Minibinder variants against a probable nicotinate-nucleotide adenylyltransferase

The target is a probable nicotinate-nucleotide adenylyltransferase from a Rhodobiaceae bacterium.

Target sequence: MLFVDQGKQDHSDDILVHNDILPIKPKSKIGLFGGSFNPAHEWHFQVAKNALNELKLNKVIWLVSASNPLKKTEDLLDFHERFLSAKEIAISDDFFVSDFEKIYETKYSIETISKIMELYPDVSFVWIMGSDCAAEISQWKDWEKFINLIPIAIYPRPSFEIESNKLDLIKNNAKQIDLSSQENFSICKPPVITFIPGPMSDISSSQIRKVKDV

Starting binder, the first template: MTIEELRRAVEYLWVRMAKALYREFKREGGGHVTDAQEREFFAVIRKLRKAFREAFRRWAEAQQ

Modelled complex:
Amino acid sequence: MLFVDQGKQDHSDDILVHNDILPIKPKSKIGLFGGSFNPAHEWHFQVAKNALNELKLNKVIWLVSASNPLKKTEDLLDFHERFLSAKEIAISDDFFVSDFEKIYETKYSIETISKIMELYPDVSFVWIMGSDCAAEISQWKDWEKFINLIPIAIYPRPSFEIESNKLDLIKNNAKQIDLSSQENFSICKPPVITFIPGPMSDISSSQIRKVKDV
Amino acid sequence: MTIEELRRAVEYLWVRMAKALYREFKREGGGHVTDAQEREFFAVIRKLRKAFREAFRRWAEAQQ
């Protein structure tokens, strides 16, 4: 097991600096927002902003997926492009875009959260995801272990509304917490889920890539 | 320093500038930015970034 003090570079926004240490203080409440960000867009900003405010988090860490070698599919932008696109969108001081998965060579979200929690044991983490991703949670490696490690906050999308039966699996395997009755979702004992209020949007990375290609 | 390295350096400088502009935009609004204002901010930043990238590309071609 490797400890956090092996971070080798400053986590500042300095030019050309790749950050391998997360700007996380003990006892803080941190959102982990994983995605390919291929590319990032304004819906990602909306999700992170509403999660930050509604869950009363100190920061949201945008975890850009490392994926298999980035040049294997024409639909997946190079890691650097996706990382830069996330930085271009995540312009709040409360957001931090991280290459953690690249640096620590984690491939699956279960590996990433396990390593982060090991490195930052005095921190309360919440996993943030869209309801479309939540509907497919059973396809995630070790998904049952995953939902038992970290509270999950879900931002609804069209066709994946809170009431949708597409969410039955995750709802049947986790206790649903109402944010109006819980001030501190990040410390709830998993498996727990909540739904983040906010407007829904159809903006997608695939639509943005199609326009860029024209 | 290659032209590609310079291009990457300038892209990261652009990110820092956009972040500073958003910070100032939010401060001038009293710490509150409506959803409509945020959409407008992003629309402006996208247009400026596109114009900047095109200007850089033309300059880079002229260096050959």

Every structure and binding change here is a model's prediction, not a measurement.

1. Q: What happens when binder tyrosine 22 goes to phenylalanine? A: The modelled interface deteriorates sharply, and the template stays. On helix 1, Tyr22 rests against target Phe45 and Ile91. Phenylalanine keeps the ring, yet the variant cannot be placed reliably. The hydroxyl seems to matter, though the contacts do not show why.

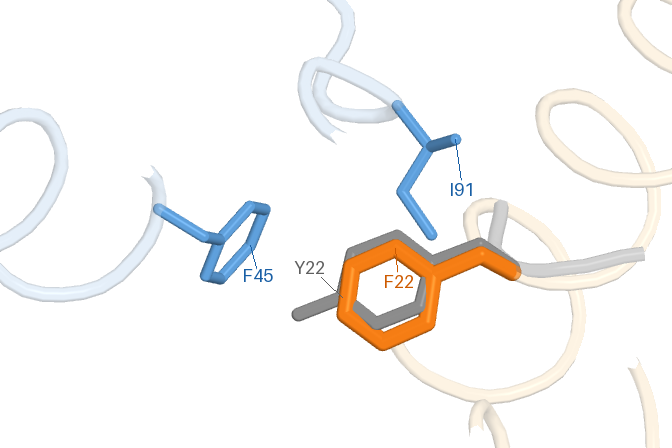
Tyrosine 22 (gray) to phenylalanine (orange), overlaid on the template's pose, with target Phe45 and Ile91 in blue. Here and below, any dashes link polar atoms that lie close in one sampled model; the description keeps to bonds found in a majority of the models.

2. Q: How about arginine 23 to asparagine with phenylalanine 41 to aspartate? A: This is a far poorer predicted binder, with no convincing placement, and is dropped. Binder Arg23 forms a salt bridge with target Asp93, while Phe41, on helix 2, contacts target Ile91. Losing the bridge or putting charge beside a hydrophobic residue could each be responsible.

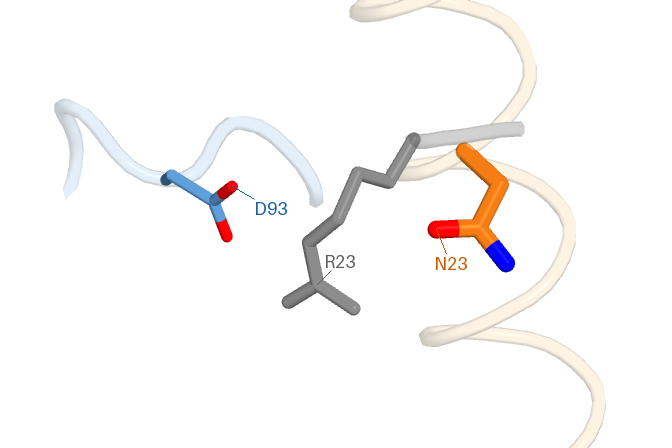
Arginine 23 to asparagine, overlaid on the template's pose, with target Asp93.

3. Q: What does glutamate 38 to isoleucine do? A: It is computed to be favorable and gives the new template. Both side chains reach from helix 2 to target Phe45 and Lys49. Isoleucine gives up the salt bridge to that lysine, and binder Lys19 loses its bridge to target Asp13. Presumably a nonpolar group suits the aromatic ring and lysine's carbon chain well enough to compensate.

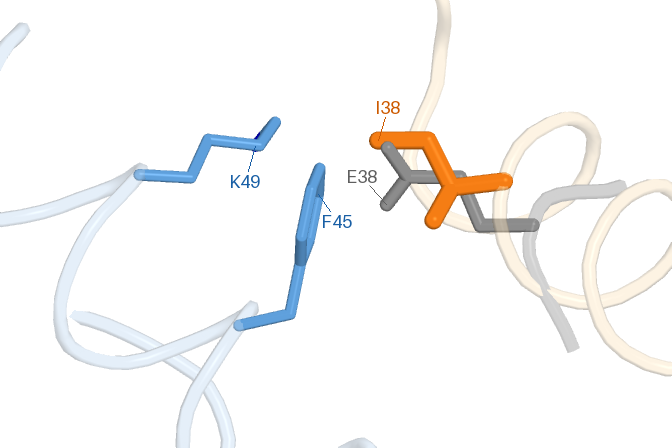
Glutamate 38 to isoleucine, with target Phe45 and Lys49.

4. Q: Suppose we change arginine 16 to lysine and phenylalanine 42 to methionine? A: Predicted binding is about the same, so the template stands. Position 16 loses only a glancing contact with target Phe3. Met42 keeps target Phe45 and Ile89 but loses Glu42 and Ile91. The binder shifts, and its Tyr12 leaves target His80. Flexible, hydrophobic methionine may preserve enough of the packing.

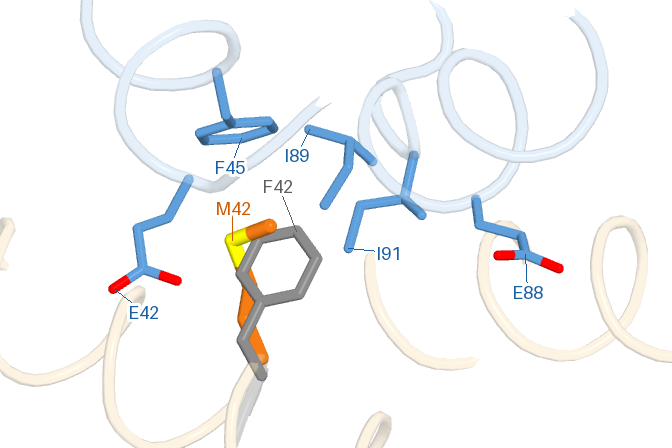
Phenylalanine 42 to methionine, with target Glu42, Phe45, Ile89 and Ile91.

5. Q: And isoleucine 38 to tryptophan with phenylalanine 42 to valine? A: The pair badly underperforms in silico and is set aside. Both template residues lean on target Phe45. Tryptophan may crowd that patch, or valine may fall short of it, but there is no dependable pose to check.

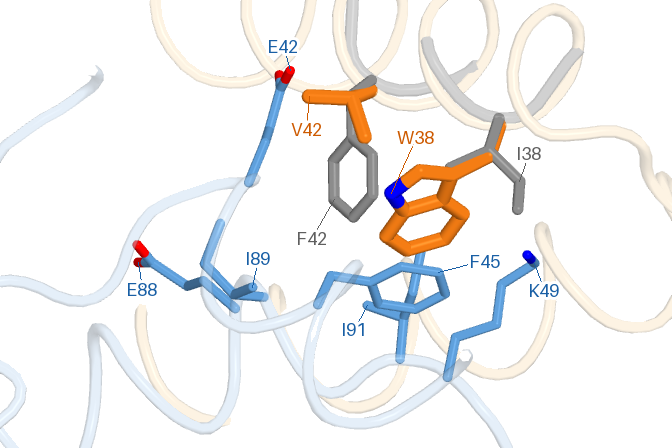
Isoleucine 38 to tryptophan and phenylalanine 42 to valine, overlaid on the template's pose, with target Phe45, Lys49, Ile89 and Ile91.

6. Q: What follows from valine 15 to aspartate with tyrosine 22 to histidine? A: By the model, binding becomes far less likely and the placement uncertain; the template remains. Binder Val15 lies against target Lys87 and Glu88, and Tyr22 against target Phe45, Ile91 and Ser92. The glutamate could repel aspartate, and histidine offers less hydrophobic surface.

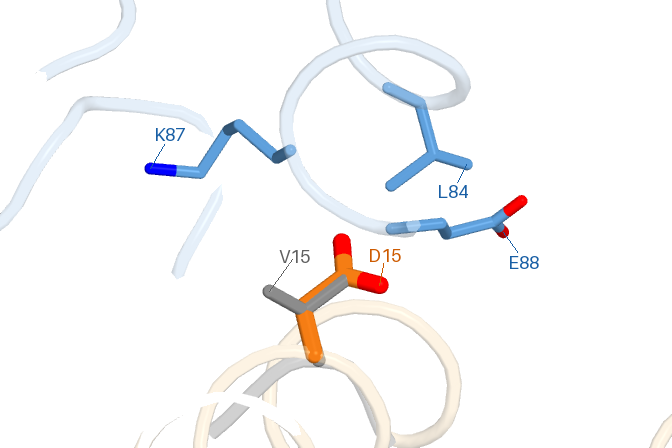
Valine 15 to aspartate, overlaid on the template's pose, with target Leu84, Lys87 and Glu88.

7. Q: How does arginine 46 to proline fare? A: It is computed to be unfavorable and is not kept. The salt bridge to target Glu42 disappears, and proline, lacking a backbone amide hydrogen, probably strains helix 2. Binder Tyr12 trades target His80 for Ile15, while binder Lys19 and Arg23 gain contacts with target Asp13 and Asp93, apparently too little compensation.

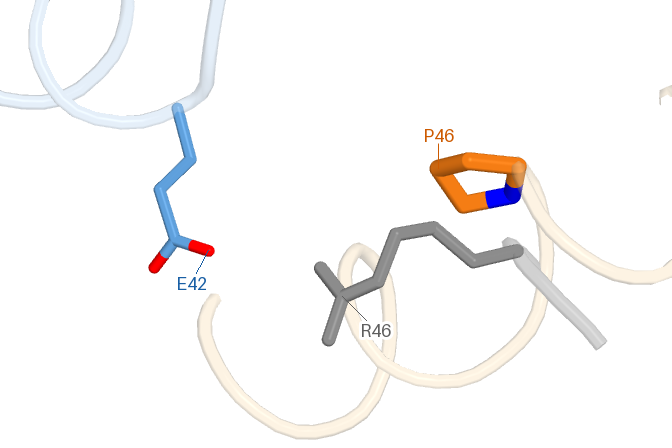
Arginine 46 to proline, with target Glu42.

8. Q: What about glutamate 11 to aspartate? A: The modelled interface improves, and this becomes the template. On helix 1, Asp11 still touches target Leu84 but, in this structure, no longer sits near target Glu88. The shorter side chain may ease repulsion between the acids.

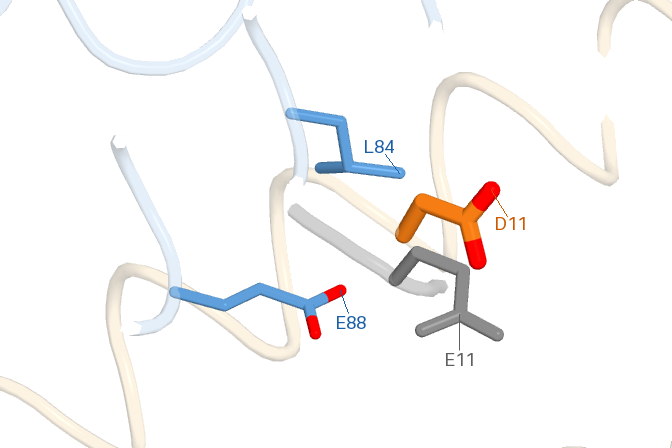
Glutamate 11 to aspartate, with target Leu84 and Glu88.

9. Q: What if we combine arginine 23 to alanine with arginine 53 to isoleucine? A: The result is a poorer predicted binder, so neither is retained. Binder Arg23 pairs with target Asp10 and Asp93, and Arg53 with target Glu88. Neither replacement keeps a stable contact, suggesting that at least one of these charges helps.

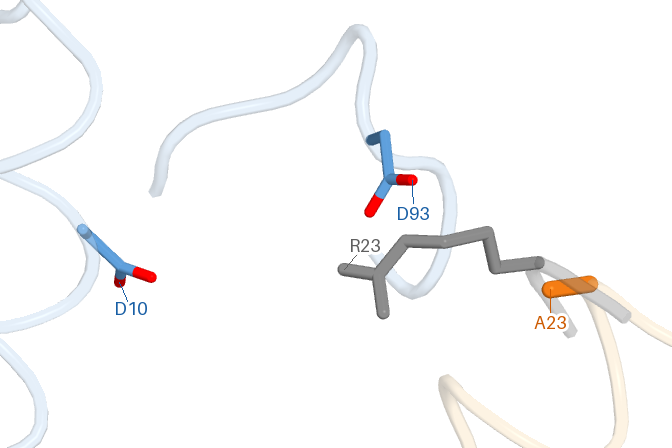
Arginine 23 to alanine, with target Asp10 and Asp93.

10. Q: Where does alanine 18 to tyrosine lead? A: It underperforms in silico, leaving the template unchanged. On helix 1, Ala18 only grazes target Ile91, whereas tyrosine reaches target Glu88. Added contact need not help: the bulky ring might disturb an acid that binder arginines already engage.

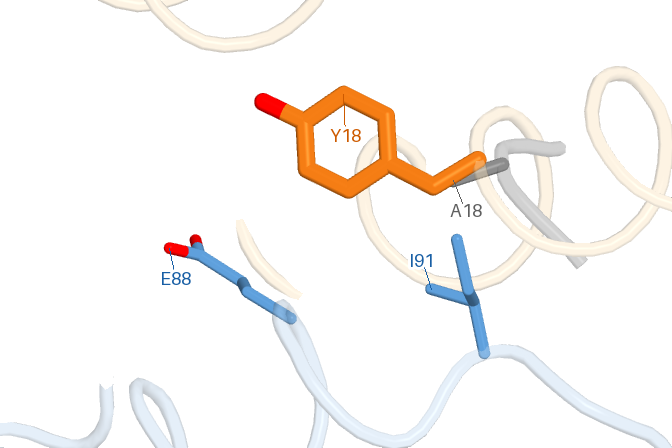
Alanine 18 to tyrosine, with target Glu88 and Ile91.

11. Q: What comes of tyrosine 12 to aspartate with phenylalanine 52 to glutamate? A: This is a better predicted binder, and both mutations enter the template. Binder Tyr12 touches target Asp14, Ile15 and Lys87, while aspartate makes no lasting contact, nor does either residue at position 52. The binder shifts, and its Val15 leaves target Glu88. These losses do not explain the gain, and neither mutation can be credited alone.

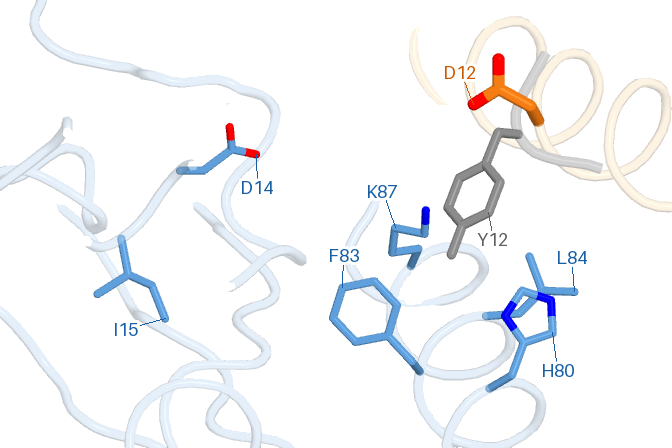
Tyrosine 12 to aspartate, with target Asp14, Ile15, His80 and Lys87.

12. Q: How does the model treat arginine 39 to serine? A: The mutation is computed to be roughly neutral and is not adopted. On helix 2, Arg39 has no consistent target partner, while serine hydrogen-bonds to target Glu42. That bond may merely replace one with water.

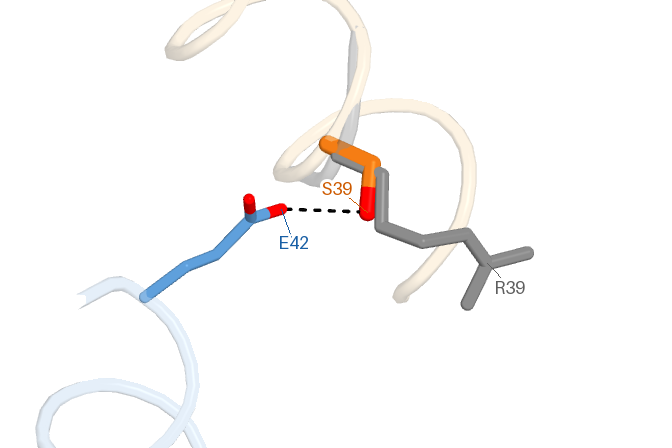
Arginine 39 to serine, with target Glu42.

13. Q: What of tyrosine 22 to arginine with arginine 49 to lysine? A: The modelled interface deteriorates greatly, with no trustworthy pose, and the template holds. Arg22 puts charge where the ring meets target Phe45, Ile91 and Ser92, and Lys49 may not reproduce the bridge to target Glu88. Variant 1 makes position 22 a suspect, but the effects are not separated here.

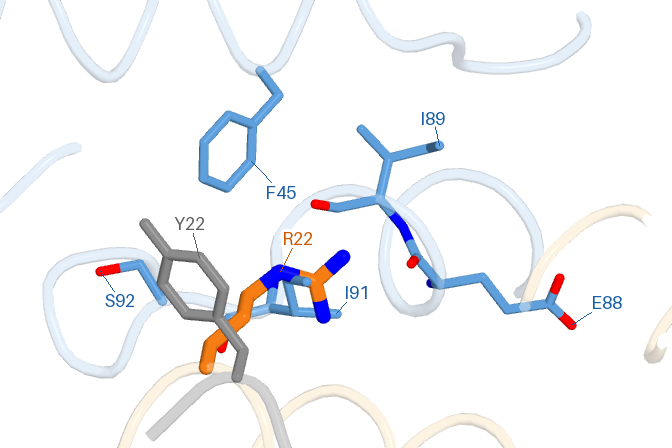
Tyrosine 22 to arginine, overlaid on the template's pose, with target Phe45, Ile91 and Ser92.

14. Q: Suppose arginine 23 goes to lysine and phenylalanine 41 to arginine? A: The variant is far less likely to bind, by the model, and is discarded. No reliable arrangement emerges. Lysine could in principle still pair with target Asp93, so charge replacing the ring against target Ile91 is the likelier cause, though unproven.

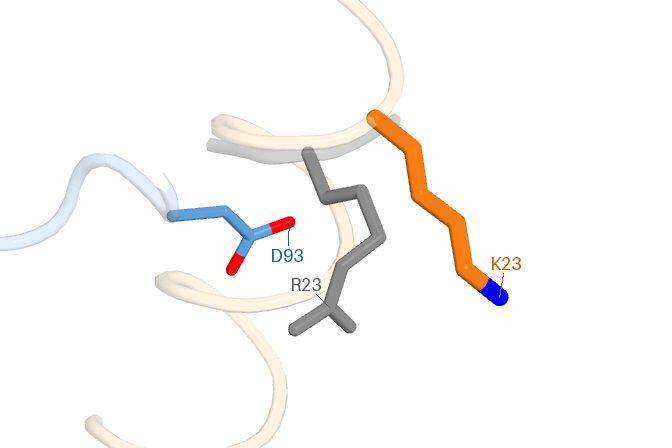
Arginine 23 to lysine, overlaid on the template's pose, with target Asp93.

15. Q: What does lysine 19 to arginine bring? A: It performs about equally in silico, and the template is kept. Both side chains contact target Ile91. Arginine adds hydrogen bonds to the backbone of target Ala90 and Ser92 and a salt bridge to target Asp93. The cost of shedding water and fixing a long side chain may cancel these gains.

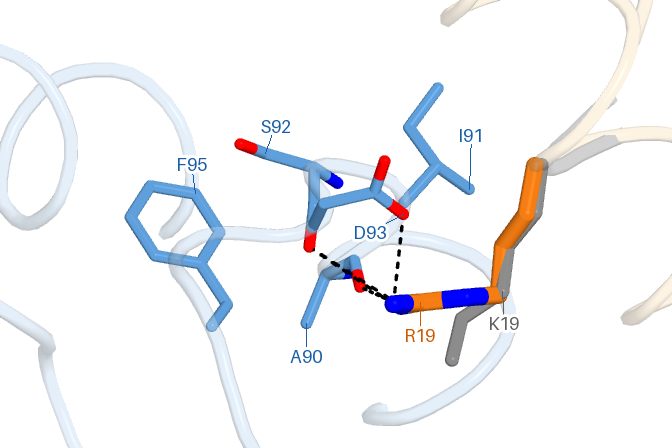
Lysine 19 to arginine, with target Ala90, Ile91, Ser92 and Asp93.

The best design is variant 11, a far better predicted binder than the start, with a confidently modelled interface. It carries glutamate 11 to aspartate, tyrosine 12 to aspartate, glutamate 38 to isoleucine and phenylalanine 52 to glutamate.

Final sequence: MTIEELRRAVDDLWVRMAKALYREFKREGGGHVTDAQIREFFAVIRKLRKAEREAFRRWAEAQQ

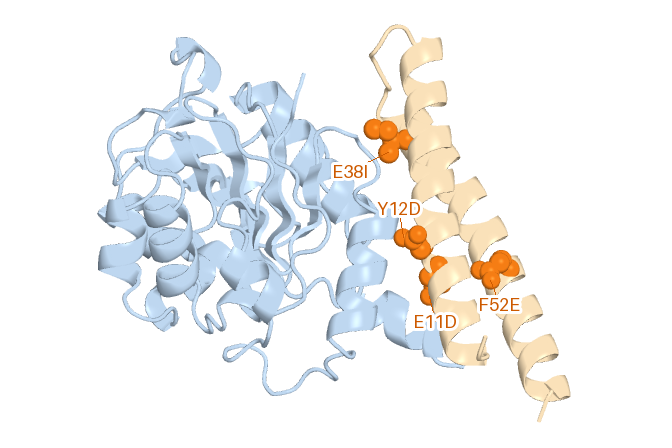
The final complex, target pale blue and binder pale orange, with side chains that differ from the start as orange spheres.

The predictions favor covering target Phe45, Ile89 and Ile91 with hydrophobic side chains: binder Tyr22, hydroxyl included, Ile38, Phe41 and Phe42, where methionine also appears tolerated. Around this patch they favor complementary charges, with binder Arg23 meeting target Asp93, Arg46 meeting target Glu42, and Arg49 and Arg53 meeting target Glu88. Binder Asp35 pairs with target Lys49 but is untested.

On helix 1, the model prefers a small Ala18, retains Val15 against target Lys87, and favors aspartate over glutamate at position 11, although Asp11 is again near target Glu88 in the final complex. The predictions argue against proline at binder position 46 and, from paired mutations only, against charge at 15, 22 or 41 and a bulky 38 combined with a small 42. Extra hydrogen bonds alone bring no clear predicted gain.